# Mutating a nanobody against a PqqD family protein

The starting design is a 123-residue nanobody (VHH) modelled on a PqqD family protein from Parvularculaceae.

Target sequence: MYVVPDRVVAAPVPEGVAILNTQTNRYYTLNSVGEYIWRGLCDGQTSDVIIAGLAETYDVEASRAEADLSALLSQLENAGLIAQSNEPA

Starting nanobody: QVQLVESGGGLAKPGGSLRLSCVATGTSSRLFIGGWYRQAPGKDRELVAEIAPFGFAEYADSVKGRFTISRDDAKNAVYLQMSDLKSEDTAVYYCNILLRPRDPRRTEVYDYWGQGTRVTVSS

Modelled complex:
């Protein structure tokens, strides 16, 4: 389970969301599908819930969504935008 | 054999705009991460912008608000829209494309670099 650290701030933009890591001052954006994922993470959803919503809401195959989400989560974590929780899956 | 087709550079005036394109051809692999780096004479190569799945993009501080990176997965293409150009944007811009196999269970990453596109901003 992932959480968004309080040092991370986000704001909507026309094509998705802009995200700033205030500790590193590095700036990131996500498109509309990425914003959907980001909102799920902010709401405390697990990756399984996010994948199910992607498959239902967007025209993507579930196994591809799973692989791409896994890569995104690693990139977000490496950027300091999310952190893993110790809570059980 | 993979070929990166780069286009869109050239000469611009301050405040002008250019749009760079980079298309990976000759492969059945899919675009994973793409981006641009730039190198001005006498300086190190620096990240300009990069984009990952779901449009996850990062920008150098010097270009945020002026440059926008985007991708077209159907074409294995990455684009850099450069606006409000400044003389300090003068550099050779190198496209970087990371590809992955179509099978989502495979994690191989194939890294390719373009030959570079010259951008000159002068009055």
């Amino acid at each position: 389970m992932y959480v968004v650290p309080d040092r991370v701030v986000a704001a909507p933009v026309p094509e998705g969301v802009a995200i700033l890591n205030t500790q590193t001052n590095r700036y990131y954006t996500l498109n509309s599908v990425g914003e959907y994922i980001w909102r799920g993470l902010c709401d405390g959803q697990t990756s399984d819930v996010i994948i199910a919503g992607l498959a239902e809401t967007y025209d993507v195959e579930a196994s591809r969504a799973e692989a791409d989400l896994s890569a995104l989560l690693s990139q977000l974590e490496n950027a300091g935008l999310i952190a893993q929780s110790n809570e059980p899956a | 054999q993979v070929q990166l087709v780069e286009s869109g550079g050239g000469l611009a005036k301050p405040g002008g705009s250019l749009r760079l394109s980079c298309v990976a051809t000759g492969t059945s692999s899919r675009l994973f991460i793409g981006g641009w780096y730039r190198q001005a004479p006498g300086k190190d190569r620096e990240l300009v912008a990069e984009i990952a799945p779901f449009g996850f993009a990062e920008y150098a501080d010097s270009v945020k608000g002026r440059f926008t990176i985007s991708r077209d997965d159907a074409k294995n293409a990455v684009y850099l829209q450069m606006s409000d150009l400044k003389s300090e944007d003068t550099a050779v811009y190198y496209c970087n494309i990371l590809l992955r196999p179509r099978d989502p269970r495979r994690t191989e990453v194939y890294d390719y670099w373009g030959q570079g596109t010259r951008v000159t901003v002068s009055s």

Residues are numbered sequentially along each chain, without an antibody numbering scheme. All structures and outcomes here are model predictions, untested by experiment.

The nanobody's CDR2 lies along a target strand, with backbone hydrogen bonds from Ala57 to target Thr29 and from Phe54 to target Asn31, just past the strand. Phe54 also sits among the target's helices, while Phe56 lies between strand and helix. Binder Glu58 pairs with target Arg26, and binder Tyr59 and Lys64 rest on target Tyr27. The target helix running from Ser63 to Ala79 meets Arg30 and Phe32 of CDR1, Pro53 of CDR2 and Pro104 of CDR3.

Each mutant is made from, and compared with, the best design so far, called the parent sequence.

## Mutant 1

With isoleucine in place of Tyr59 in CDR2, predicted affinity increases. Both side chains lie against target Tyr27, but Ile59 also forms a backbone hydrogen bond with it. Beta-branched residues favor extended backbones, so isoleucine may help CDR2 pair with the target strand. This mutant becomes the parent sequence.

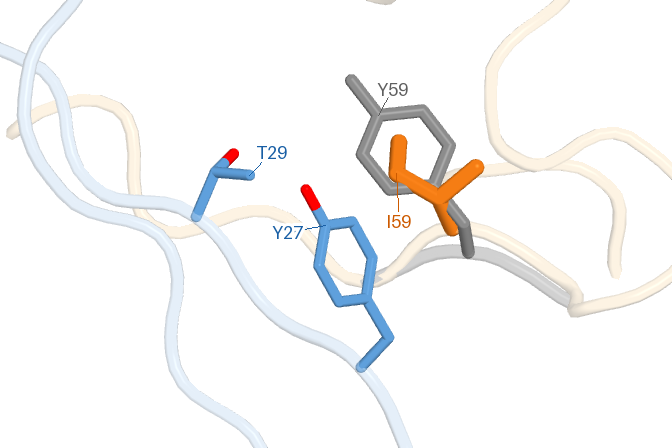
Isoleucine (orange) in place of Tyr59 (gray), with target Tyr27 and Thr29 (blue). These views use one predicted model apiece and draw its polar contacts as dashes; only those that persist from model to model count as bonds in the text.

## Mutant 2

Histidine in place of Ile33, serine in place of Gly55 and threonine in place of Pro104 are together predicted to weaken binding. Ser55 gains a hydrogen bond and packing with target Asn31, but Thr104 only grazes target Ser63, where proline rested. Position 33 stays marginal to the interface. The new bond does not rescue the combination, which is dropped.

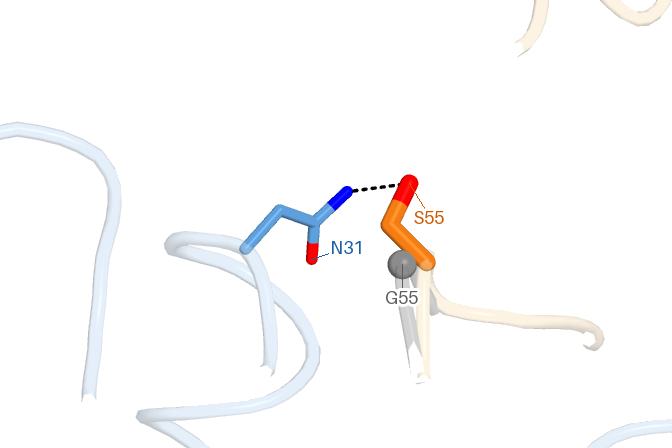
Serine in place of Gly55, beside target Asn31.

## Mutant 3

This mutant has leucine in place of Phe54 and lysine in place of Pro104, and it ranks lower. Leu54 keeps target Val33, Asp68 and Leu72 but no longer reaches Ile37 or Leu69, suggesting an underfilled pocket. Lys104 finds no lasting partner. CDR1 also loosens: Arg30 loses its salt bridge to target Asp68, and Phe32 leaves target Ala71. Neither mutation is kept.

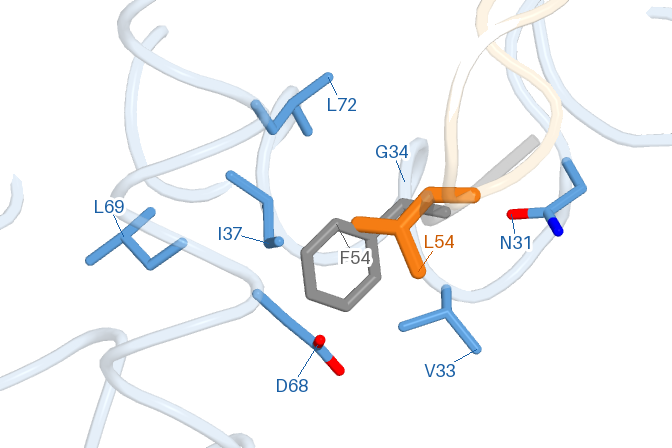
Leucine in place of Phe54, among target Val33, Ile37, Asp68, Leu69 and Leu72.

## Mutant 4

Predicted affinity decreases sharply with tryptophan in place of Phe56. The larger ring retains phenylalanine's contacts with target Tyr28, Leu30, Leu72, Gln75, Leu76 and Leu81, and adds Ala79. However, binder Ile59 loses its backbone bond to target Tyr27. The extra bulk may push CDR2 out of line with the strand, so touching more of the target need not mean fitting better. Phe56 stays.

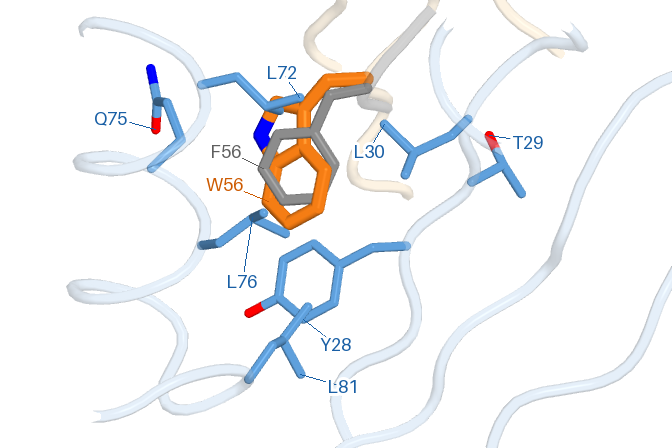
Tryptophan in place of Phe56, with target Tyr28, Leu30, Leu72, Gln75, Leu76 and Leu81.

## Mutant 5

Proline in place of Ala52, combined with leucine in place of Glu58, ranks far lower. No reliable binding mode emerges, so new contacts cannot be read. Leucine cannot reproduce Glu58's salt bridge to target Arg26, and proline could distort CDR2 at a position that only skimmed target Gln75. Either might be responsible, and both are discarded.

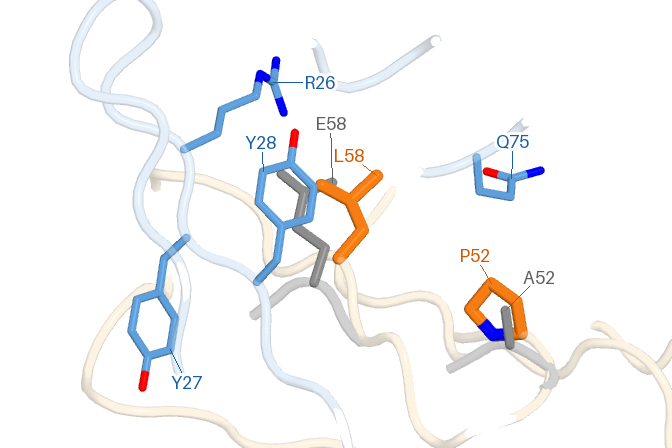
Leucine in place of Glu58 and proline in place of Ala52, with target Arg26, Tyr28 and Gln75.

## Mutant 6

Tryptophan in place of both Arg30 and Phe54, with tyrosine in place of Arg102, is predicted to weaken binding greatly. Trp30 lies on target Arg64 and Ala67 and hydrogen bonds to Asp68, but the salt bridge there is gone. Trp54 gains target Ala65 and a bond to the Asp68 backbone while losing Leu69. Tyr102 makes no stable contact, and binder Asp73 now pairs with target Arg64. The bulky rings may seat the nanobody differently. The parent sequence stands.

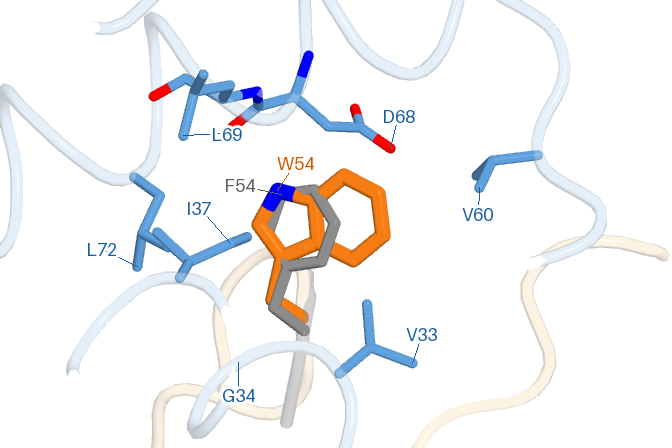
Tryptophan in place of Phe54, among target Val33, Ile37, Asp68, Leu69 and Leu72.

## Mutant 7

Leucine in place of Pro53 and tyrosine in place of Arg102 are predicted to strengthen binding. Leu53 rests on target Asp68, as proline did. In CDR3, Tyr102 forms a backbone hydrogen bond to target Arg64, which arginine only brushed, and removing a positive charge there may ease repulsion. Binder Phe54 gains target Gly34, while Pro104 leaves target Ser63. The credit cannot be divided, and both mutations enter the parent sequence.

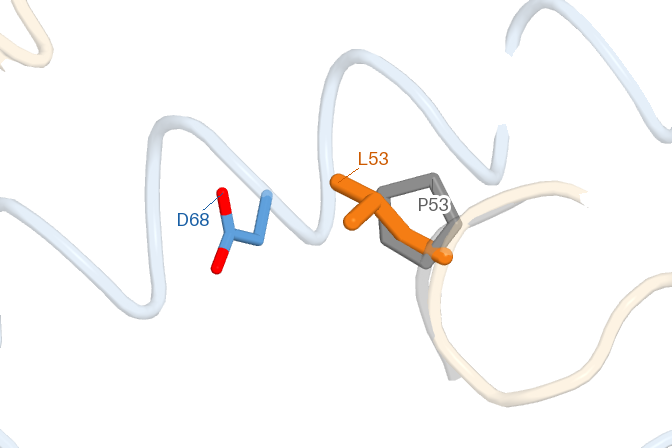
Leucine in place of Pro53, beside target Asp68.

## Mutant 8

With leucine in place of Phe54, tyrosine in place of Gly55 and arginine in place of Ala57, predicted affinity decreases steeply. The model cannot place this nanobody with confidence. Positions 55 and 57 lie close to the target backbone around Thr29 and Asn31, where large side chains may not fit, and leucine shrinks the group inserted between the helices. Nothing is carried forward.

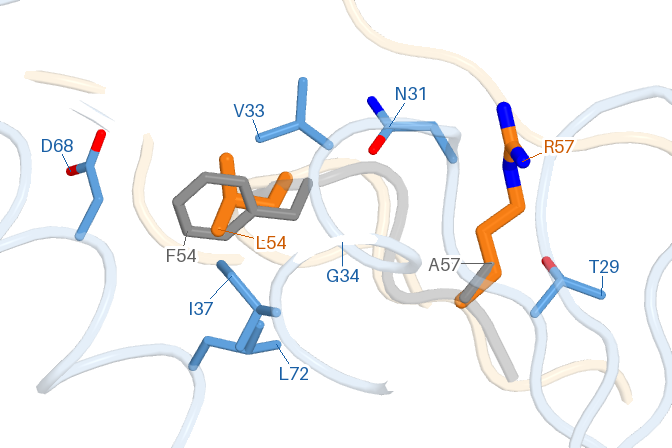
Leucine in place of Phe54 and arginine in place of Ala57, with target Thr29, Asn31, Val33 and Leu72.

## Mutant 9

Here tryptophan in place of Phe54 accompanies valine in place of Phe56, and the mutant ranks much lower. Its position on the target is uncertain. Both original rings pressed on target Leu72 within a largely hydrophobic surface, and enlarging one while shrinking the other plausibly spoils that fit. Both phenylalanines remain.

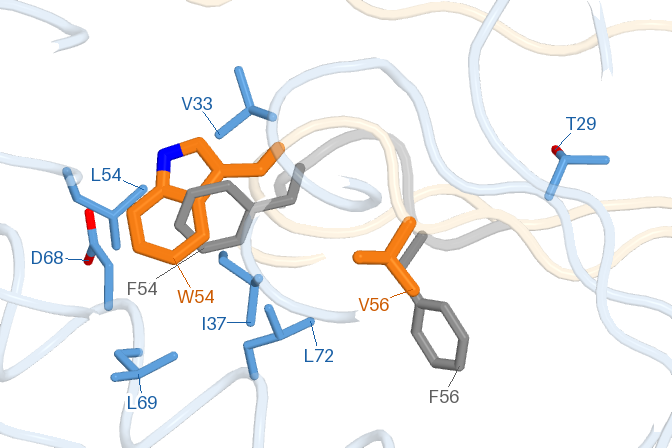
Tryptophan in place of Phe54 and valine in place of Phe56, with target Thr29, Val33, Ile37 and Leu72.

## Mutant 10

Methionine in place of both Arg30 and Leu53, plus glutamate in place of Arg100, brings a large decrease in predicted affinity. Met53 still lies on target Asp68, but Met30 cannot form a salt bridge with it, and Glu100 has no lasting contact. Binder Phe32, Phe54 and Pro104 lose target Ala71, Gly34 and Arg64, respectively. A more negative binder surface probably suits the region around Asp68 poorly. The mutant is set aside.

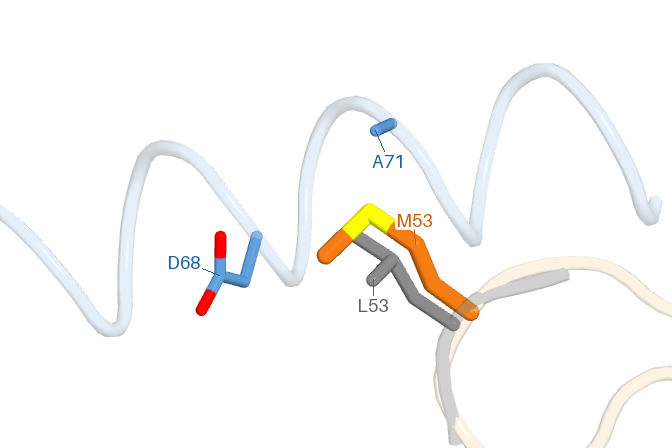
Methionine in place of Leu53, near target Asp68 and Ala71.

## Mutant 11

The mutant with valine in place of Leu53, serine in place of Ala57 and arginine in place of Tyr102 ranks lower. Val53 touches target Leu72 instead of Asp68, and Ser57 adds a hydrogen bond to target Thr29. Meanwhile, the backbone bonds from position 102 to target Arg64 and from Ile59 to target Tyr27 disappear. These losses may outweigh the gain, and the parent sequence is unchanged.

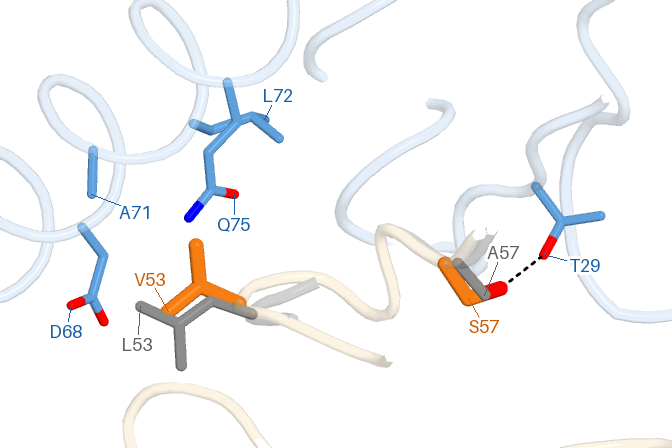
Serine in place of Ala57 and valine in place of Leu53, with target Thr29, Asp68 and Leu72.

## Mutant 12

Threonine in place of Ser28, lysine in place of Leu98 and threonine in place of Val109 increase predicted affinity. None of these CDR1 and CDR3 positions holds a steady contact with the target, before or after, so the contacts do not explain the result. An effect on loop shape is possible. All three join the parent sequence.

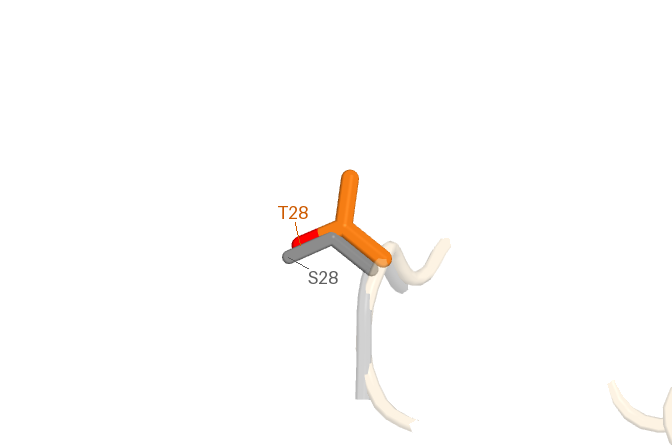
Threonine in place of Ser28, with no target residue near enough to draw.

## Mutant 13

Leucine in place of Phe56 and tyrosine in place of Ile59 are predicted to weaken binding. Leu56 keeps target Tyr28, Leu30, Leu72 and Leu76 but falls short of Gln75 and Leu81. Tyr59 merely skims target Tyr27, without the backbone bond, echoing the comparison in mutant 1. Looser packing and poorer strand pairing may both contribute. Neither mutation is retained.

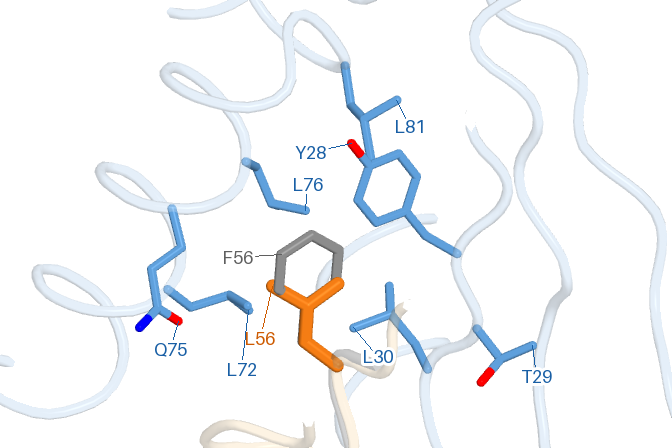
Leucine in place of Phe56, with target Tyr28, Leu30, Leu72, Gln75, Leu76 and Leu81.

## Mutant 14

With histidine in place of Leu53, predicted affinity is essentially unchanged. Histidine lies against target Asp68 just as leucine does, and binder Pro104 regains target Ser63. Position 53 therefore seems not to require a hydrophobic side chain. With no clear gain, Leu53 stays.

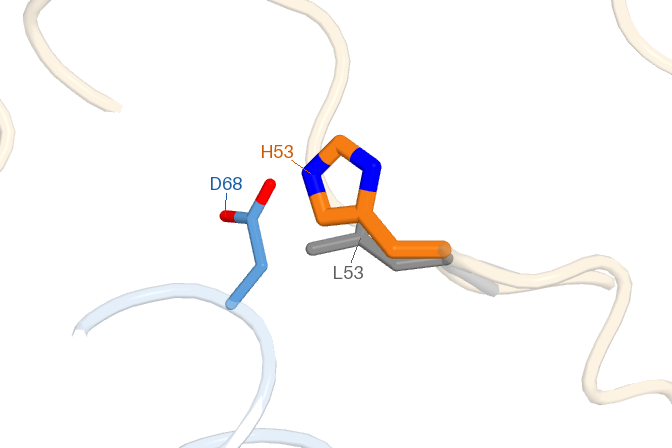
Histidine in place of Leu53, beside target Asp68.

## Mutant 15

Tyrosine in place of Phe32, threonine in place of Leu53 and aspartate in place of Glu58 give a mutant that ranks far lower. Tyr32 adds a hydrogen bond to target Gln75, while Thr53 hardly reaches target Asp68. Asp58 preserves the contacts with target Arg26 and Tyr28, yet neighboring Ile59 loses both its backbone bond and its packing with target Tyr27. The shorter acid may pull the strand out of position, though its effect is not isolated. All three are dropped.

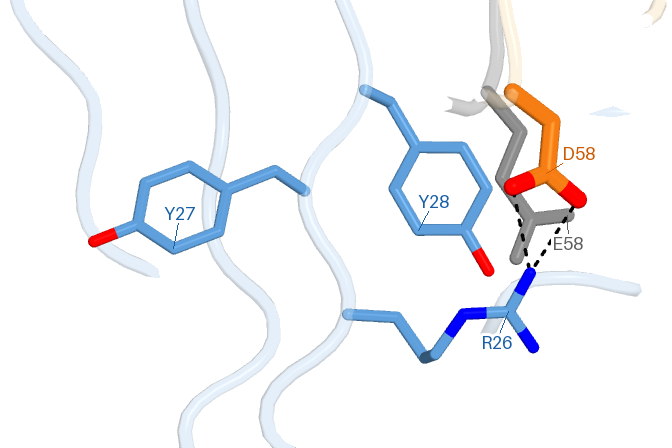
Aspartate in place of Glu58, with target Arg26, Tyr27 and Tyr28.

## Mutant 16

Predicted affinity decreases with glutamine in place of Arg30. The mutation removes a positive charge close to target Arg64, but also the salt bridge to target Asp68. Binder Arg100 takes over both the bridge and the like-charge approach, apparently without fully compensating. Arginine at position 30 seems worth the nearby repulsion, and it stays.

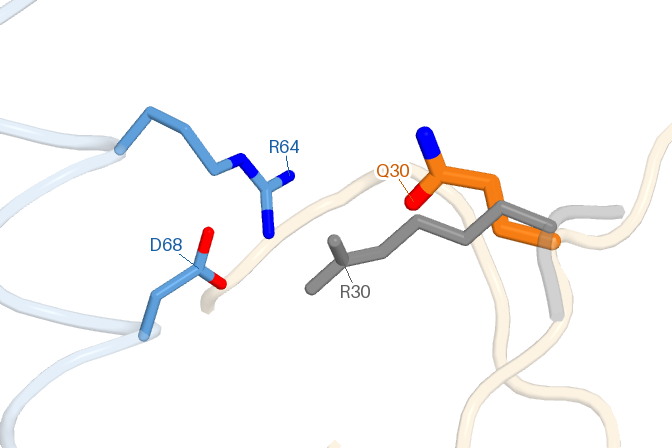
Glutamine in place of Arg30, near target Arg64 and Asp68.

## Mutant 17

Alanine in place of Phe54, glutamine in place of Gly55 and methionine in place of Ile59 are predicted to weaken binding severely. No dependable arrangement of the complex is found. Alanine would leave the pocket by target Val33, Ile37 and Leu72 largely empty, glutamine might crowd target Asn31, and methionine lacks isoleucine's branching. The parent sequence is retained.

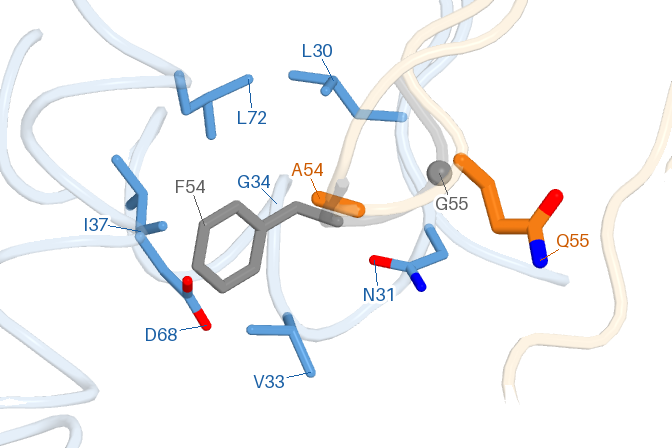
Alanine in place of Phe54 and glutamine in place of Gly55, with target Asn31, Val33, Ile37 and Leu72.

## The resulting design

The best design is mutant 12, which ranks far higher than the start and has a confidently modelled interface. It carries Thr28, Leu53, Ile59, Lys98, Tyr102 and Thr109.

Final nanobody: QVQLVESGGGLAKPGGSLRLSCVATGTTSRLFIGGWYRQAPGKDRELVAEIALFGFAEIADSVKGRFTISRDDAKNAVYLQMSDLKSEDTAVYYCNIKLRPYDPRRTETYDYWGQGTRVTVSS

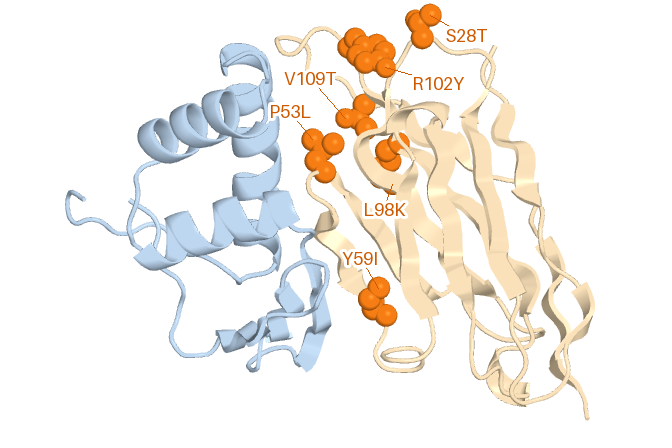
The final complex, with the target pale blue, the binder pale orange and side chains that differ from the start as orange spheres.

## What this target wants from a binder

The predictions favor an interface built on CDR2, with phenylalanine at position 54 between the target's helices and at position 56 between helix and strand. Every mutant with a larger or smaller residue at either site ranks lower, although only tryptophan at 56 is tried alone.

Along the target strand, they favor backbone pairing through binder Ala57 and Ile59, with Glu58 reaching target Arg26 and a small Gly55 beside target Asn31. On the long helix, they favor binder Arg30 against target Asp68, and the best design also sets Phe32 on target Ala71 and Tyr102 and Pro104 by target Arg64. Position 53 accepts leucine or histidine about equally.

The changes to avoid, on these predictions, are resizing the CDR2 phenylalanines, removing the charge at position 30, and adding bulk or hydrogen bonds at the expense of the backbone pairing with target Tyr27.